The target, a GDYXXLXY domain-containing protein from Nitratireductor sp. (possibly one domain of it): MKIKWILGGALLAVLLQSAALGKIIWDRHSLLENGREVVLQSAMVDPRDLFRGHYVTLNLSVGAMAEGTFTIDGELKTGEDIFVSLKPGEDGFWIADTLHAAMPENPSAPVLRGRLISERAVTGENGPRYVIRFPFDRYFADKTRARDLEKVRNDRKLGVIISVGENGEGAVKGISVDGDLVYVERVF

The starting binder, a 66-residue minibinder: SDDEEEIDRIVDYILILLAQNDEESREIVKDRLKGMPKSARELIKELFKKDPEFFKTILEILEEID

A model of the two together, with the target as the first chain:
Amino acid sequence: MKIKWILGGALLAVLLQSAALGKIIWDRHSLLENGREVVLQSAMVDPRDLFRGHYVTLNLSVGAMAEGTFTIDGELKTGEDIFVSLKPGEDGFWIADTLHAAMPENPSAPVLRGRLISERAVTGENGPRYVIRFPFDRYFADKTRARDLEKVRNDRKLGVIISVGENGEGAVKGISVDGDLVYVERVF
Amino acid sequence: SDDEEEIDRIVDYILILLAQNDEESREIVKDRLKGMPKSARELIKELFKKDPEFFKTILEILEEID
């Protein structure tokens, strides 16, 4: 019966797709619940950017760093994954300690996986700046969250609370302003 | 010095936006460049000459601004 095979194939495809989505949701839930929490400083969100779509592109301090504030471990290559070991900094923000070419073994500190976008000279002919994209740079926010970010004054410090997993994955847990929690992501 | 740091931060964010590789991020870059003086746009253009992956896109955006 050709109809039985077609319906069976369609049902199987739906089940596999549903399982894949379920795994994605569960993996995110596990990361948010079990990860190590850090707070990364972000530049203020430009209000002009908030109404263009369903996301905010974060400008994290660890996403663009001049040489000299961290150690380099291995050969960093543009277009490849790199791994950023973090340490506590000022005002409750975490900062880069070491940029690794490969995931360190048995890390004692939280480590975030990113992609090295650029290793470029600055305007002043100094050492390189490292520009790093993180998967959580693009934070999908509903209109309420976007409006909360819009209200942040330029002279205040925007914090992004990240849950860091053992393999260097990060998920946004919440947002703080001058250390005051403004939003917490709820997962089930 | 302050001006140089500001330009560097702008270039960093443009790189992050272009790395998203979508039209919405590209329009944000265009609006940021449009809001700059011509001298600042020329400086940013020169800075991107050494990054061929993004240089073509920057040139296209700048031509759209006139």

The target site combines strands carrying Tyr55, Thr57, Ile117 and Val131 with many arginines, including Arg120, Arg129, Arg133 and Arg138. Nearby lies a charged patch of Asp46, Arg48, Asp49 and Arg52. The binder engages mainly through its first two helices. All structures and outcomes here are computed predictions, not laboratory measurements.

Each design mutates the template, meaning the best design so far. Mutated positions always belong to the binder.

## Design 1

Problem: Asp8 forms a salt bridge with target Arg120 and hydrogen-bonds to Thr123. Gln20 hydrogen-bonds to target Arg133 and Arg138, and Ser25 to Tyr55 and Arg138. What happens with D8N, Q20Y and S25G?

Solution: The design ranks better and becomes the template. Asn8 keeps a backbone hydrogen bond to Arg120, Tyr20 lies against Arg133 and Arg138, and Gly25 only grazes Arg138. Aromatic rings suit arginine's flat, charged end, but no single mutation can be credited.

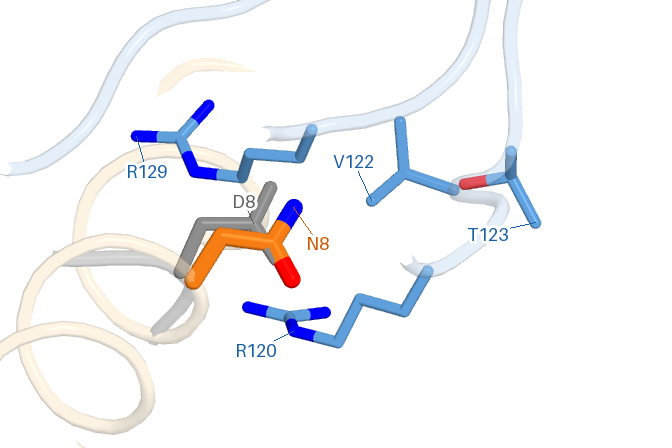
D8N among target Arg120, Val122, Thr123 and Arg129, with the old side chain gray, the new orange and the target blue. Each close-up shows one of several predicted models, with close polar atoms joined by dashes; the text follows the consensus of the predictions, so the two can differ.

## Design 2

Problem: Ile28 rests against target Arg52. How does I28Q fare?

Solution: Predicted binding improves, so Gln28 is kept. It only brushes target Asp49, Arg52 and Thr57; perhaps a polar side chain suits these charged surroundings better.

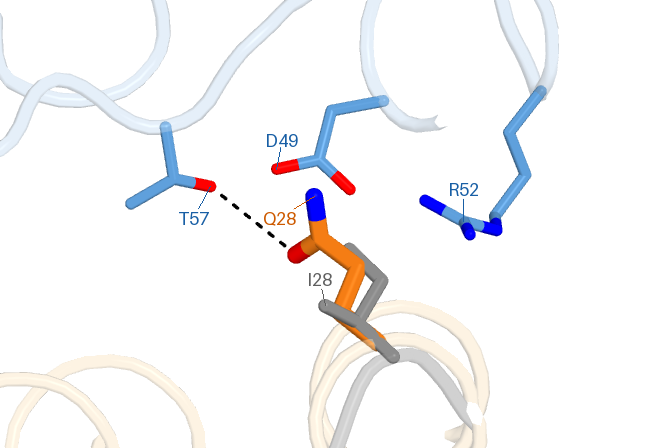
I28Q with target Asp49, Arg52 and Thr57.

## Design 3

Problem: Glu4 grazes target Thr123, Glu5 pairs with Arg129, and Glu24 hydrogen-bonds to Tyr55. What do E4D, E5S and E24A do?

Solution: The ranking hardly moves, and the template stays. Asp4 and Ser5 make no lasting contact and Ala24 very little, suggesting that the original contacts are dispensable.

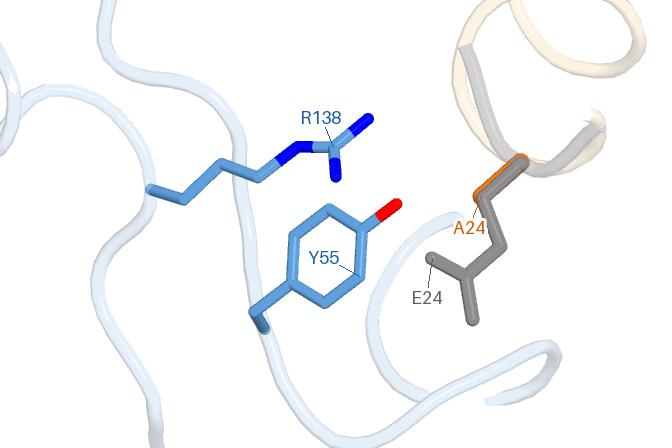
E24A with target Tyr55 and Arg138.

## Design 4

Problem: Tyr20 lies against target Arg133 and Arg138, while Asp22 and Asp31 form salt bridges with Arg138 and Arg52, respectively. What follows from Y20W, D22W and D31F?

Solution: The design ranks far worse, with no reliable placement on the target. Lost charge pairing or added bulk could be responsible.

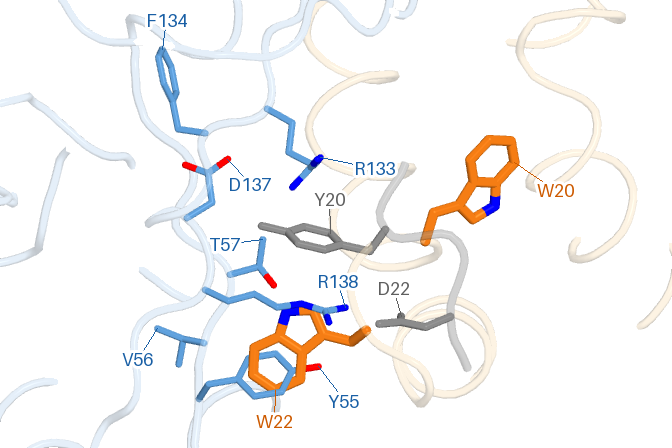
Y20W and D22W overlaid on the template's pose, near target Tyr55, Arg133 and Arg138.

## Design 5

Problem: Glu4 skims target Thr123. Asp12 pairs with target Arg120 and Arg129 and touches Ala64 and Val131, while Leu17 meets Thr57. How do E4M, D12E and L17I fare?

Solution: Predicted binding is much worse, and the binder's position becomes uncertain. Glutamate's extra length or isoleucine's branching may disturb a close fit.

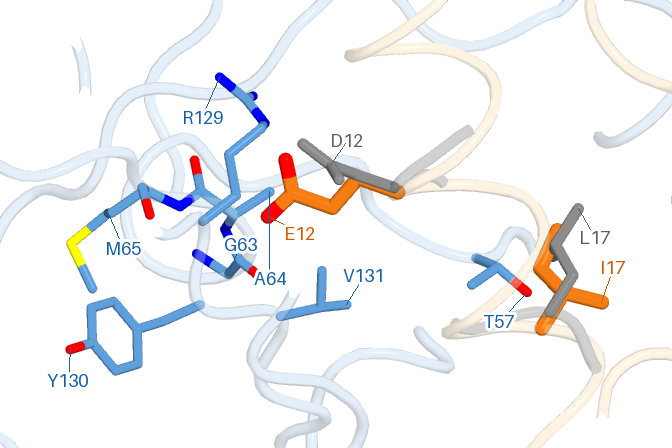
D12E and L17I overlaid on the template's pose, near target Thr57, Ala64, Arg129 and Val131.

## Design 6

Problem: Asp12 bridges target Arg120 and Arg129, Glu24 bonds to Tyr55, and Asp31 pairs with Arg52. What about D12F, E24Y and D31N?

Solution: This ranks far worse and yields no trustworthy complex. Removing acids from an arginine-rich interface is a plausible cause, as is crowding by the rings.

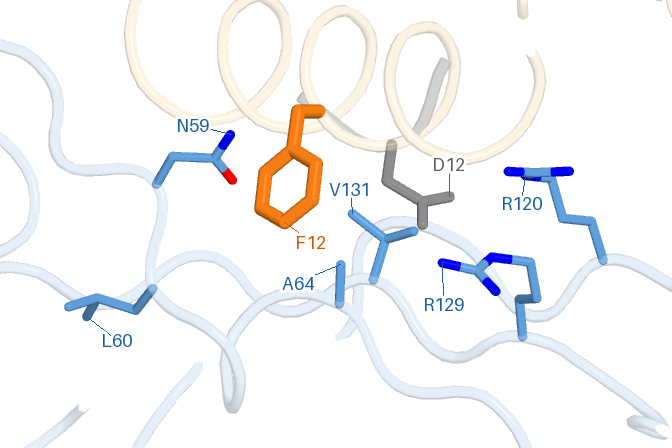
D12F overlaid on the template's pose, near target Ala64, Arg120, Arg129 and Val131.

## Design 7

Problem: Asn8 hydrogen-bonds to target Arg120 and touches Arg129. What does N8F do?

Solution: This one mutation makes the design rank far worse, leaving no dependable binding geometry. The ring is probably too bulky here, and it cannot replace asparagine's side-chain hydrogen bonding.

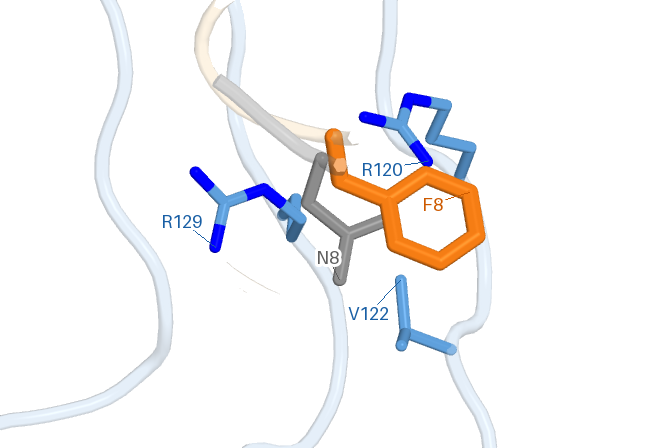
N8F overlaid on the template's pose, near target Arg120, Val122 and Arg129.

## Design 8

Problem: Gly35, Leu47 and Glu53 have no persistent contact with the target. What comes of G35D, L47E and E53K?

Solution: The design is predicted to bind better, and all three carry forward. Asp35 pairs with target Arg48, despite nearby Asp46, and Glu47 with Arg120; Lys53 makes no lasting contact. The new salt bridges probably help, though neither is tested alone.

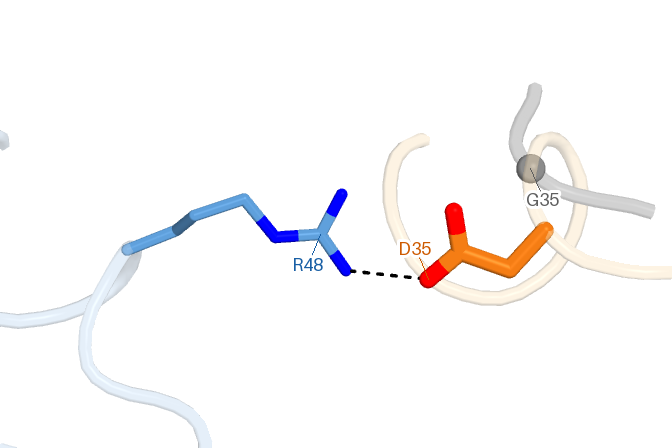
G35D with target Arg48.

## Design 9

Problem: Asp12 pairs with target Arg120 and Arg129, Tyr13 hydrogen-bonds to the Thr57 backbone, and Glu27 touches Arg52. How do D12E, Y13Q and E27D compare?

Solution: They rank worse and are dropped. Glu12 retains both salt bridges, but Gln13 loses Thr57 and Asp27 loses Arg52. Those shorter side chains may lack the necessary reach.

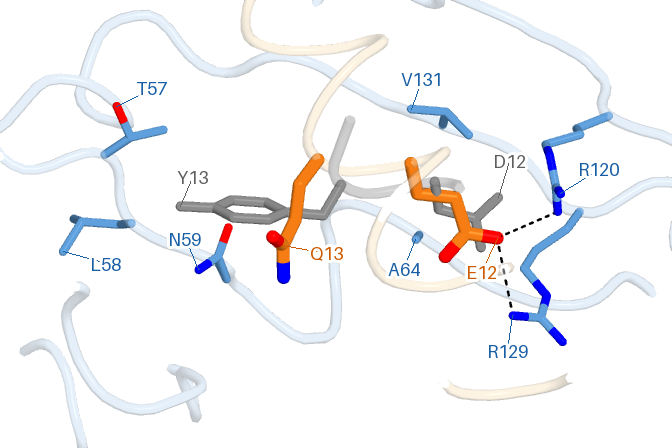
D12E and Y13Q with target Thr57, Asn59, Arg120 and Arg129.

## Design 10

Problem: Glu5 pairs with target Arg129, Val11 rests on Arg120, and Asp31 pairs with Arg52. What is the effect of E5Q, V11D and D31T?

Solution: The design ranks far worse. Asp11 gains salt bridges to Arg120 and Arg129, but the binder's Asp12 and Glu47 both lose Arg120. Gln5 and Thr31 also give up their salt bridges. The added acid may simply compete with existing ones.

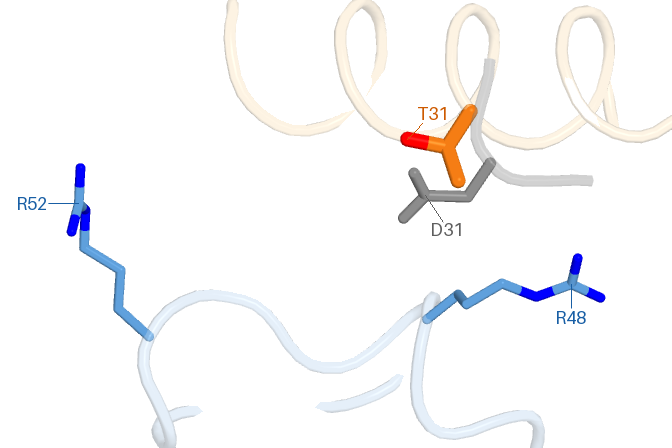
D31T with target Arg48 and Arg52.

## Design 11

Problem: Leu17 sits against target Thr57. What happens with L17S?

Solution: Predicted binding gets worse. Ser17 scarcely reaches Thr57, and the binder's Tyr13 loses its hydrogen bond there. Leucine's nonpolar bulk likely steadies this region.

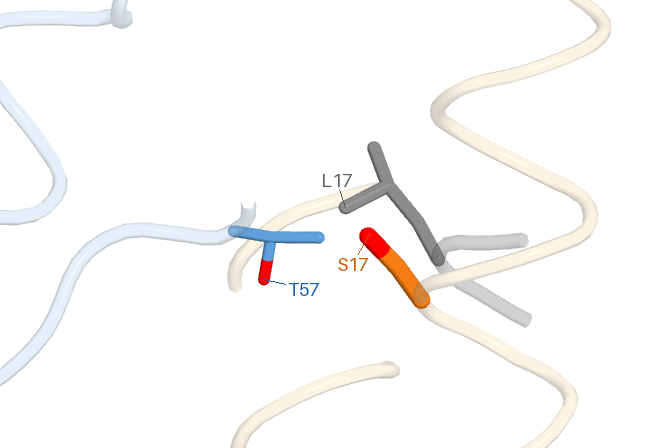
L17S with target Thr57.

## Design 12

Problem: Asn8 contacts target Arg120, Val122 and Arg129, Val11 touches Arg120, and Glu24 bonds to Tyr55. How do N8W, V11W and E24V fare?

Solution: The result ranks far worse, and no credible docking emerges. As with Phe8, crowding around Arg120 is a likely explanation.

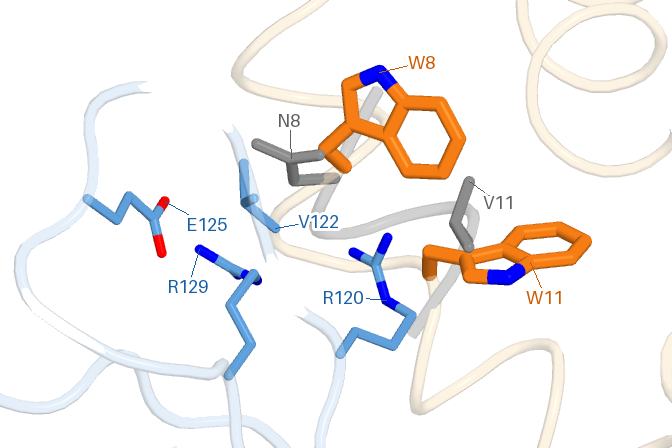
N8W and V11W overlaid on the template's pose, near target Arg120, Val122 and Arg129.

## Design 13

Problem: Asn8 makes a backbone hydrogen bond to target Arg120, Ile16 touches Val131, and Asp35 pairs with Arg48. What do N8S, I16V and D35E do?

Solution: The design ranks about level, so the template stands. Ser8 hydrogen-bonds to Arg120 and Arg129, Val16 makes only glancing contacts, and Glu35 keeps the salt bridge. These conservative swaps seem to preserve enough of the original chemistry.

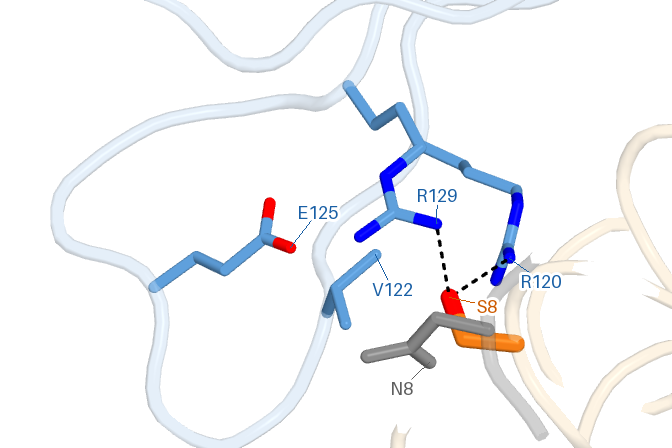
N8S with target Arg120, Val122, Glu125 and Arg129.

## Design 14

Problem: Arg32 forms salt bridges with target Asp46 and Asp49. What does R32Q do?

Solution: Predicted binding is essentially unchanged, and Arg32 stays. Gln32 hydrogen-bonds to Asp46, while the binder's Asp31 gains a salt bridge to target Arg48, possibly offsetting the loss.

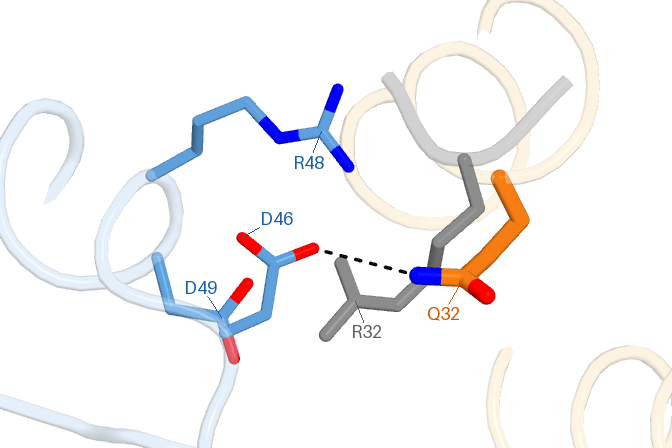
R32Q with target Asp46, Arg48 and Asp49.

## Design 15

Problem: Ala19 touches target Ile117 and makes a backbone hydrogen bond to Arg133. How does A19S fare?

Solution: It ranks better and becomes the template. Ser19 keeps both contacts and adds another hydrogen bond to Arg133. The hydroxyl apparently gains a partner while adding little bulk.

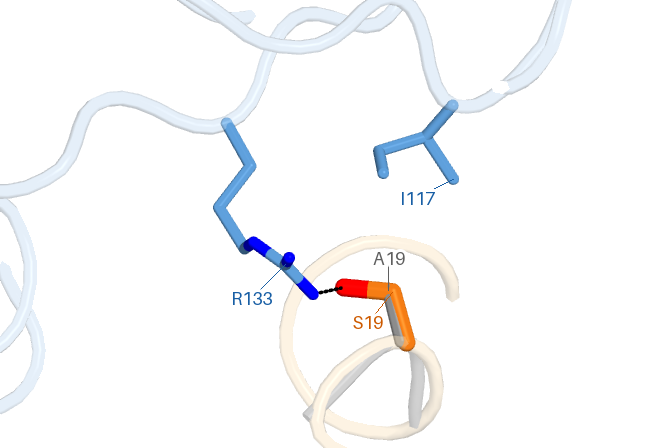
A19S with target Ile117 and Arg133.

## Design 16

Problem: Leu17 meets target Thr57, Arg32 pairs with Asp46 and Asp49, and Lys56 has no lasting target contact. What follows from L17Q, R32H and K56D?

Solution: The design ranks worse and is set aside. Gln17 hydrogen-bonds to target Thr57 and Arg138, His32 bonds to Asp46, and Asp56 stays out of contact. The binder's Tyr13 again loses its bond to Thr57, hinting that replacing Leu17 is the costly step.

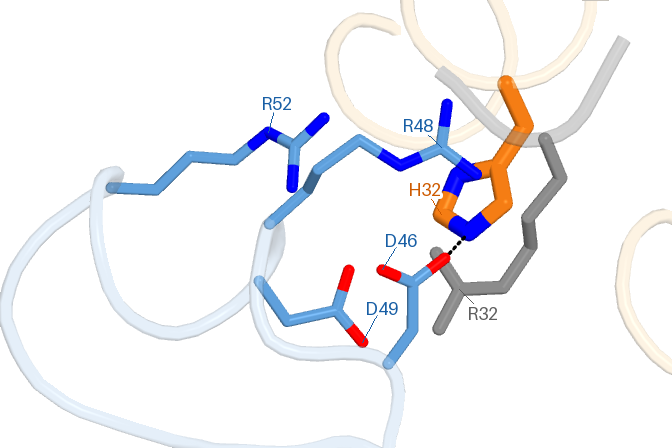
R32H with target Asp46, Arg48, Asp49 and Arg52.

## What the predictions favor

Design 15 is the best overall, ranking far better than the start with a confidently predicted interface. It carries D8N, A19S, Q20Y, S25G, I28Q, G35D, L47E and E53K.

Its sequence: SDDEEEINRIVDYILILLSYNDEEGREQVKDRLKDMPKSARELIKEEFKKDPKFFKTILEILEEID

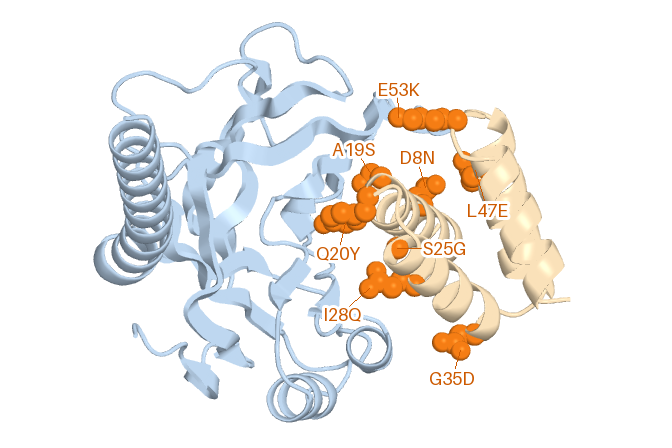
The final complex, with the target pale blue, the binder pale orange and the mutated side chains as orange spheres.

The predictions favor well-placed acids facing the target's arginines: Asp12 at Arg120 and Arg129, Asp22 at Arg138, Asp31 at Arg52, an acid at position 35 for Arg48, and Glu47 at Arg120. These positions change only alongside others, so their individual worth is uncertain.

Evidence from single mutations is clearer. It favors a small polar residue at binder position 8, leucine at 17 against target Thr57, serine at 19 beside Arg133, and glutamine at 28. The binder's Val11, Leu15 and Ile16 supply nonpolar contact with target Arg120 and Val131, while Tyr13 reaches the Thr57 backbone and Tyr20 covers Arg133 and Arg138. Binder positions 4, 5, 24 and 32 appear more forgiving.

The predictions argue against large rings at position 8, polar replacements for Leu17, and combinations that remove Asp12 or Asp31 or crowd another acid in at position 11.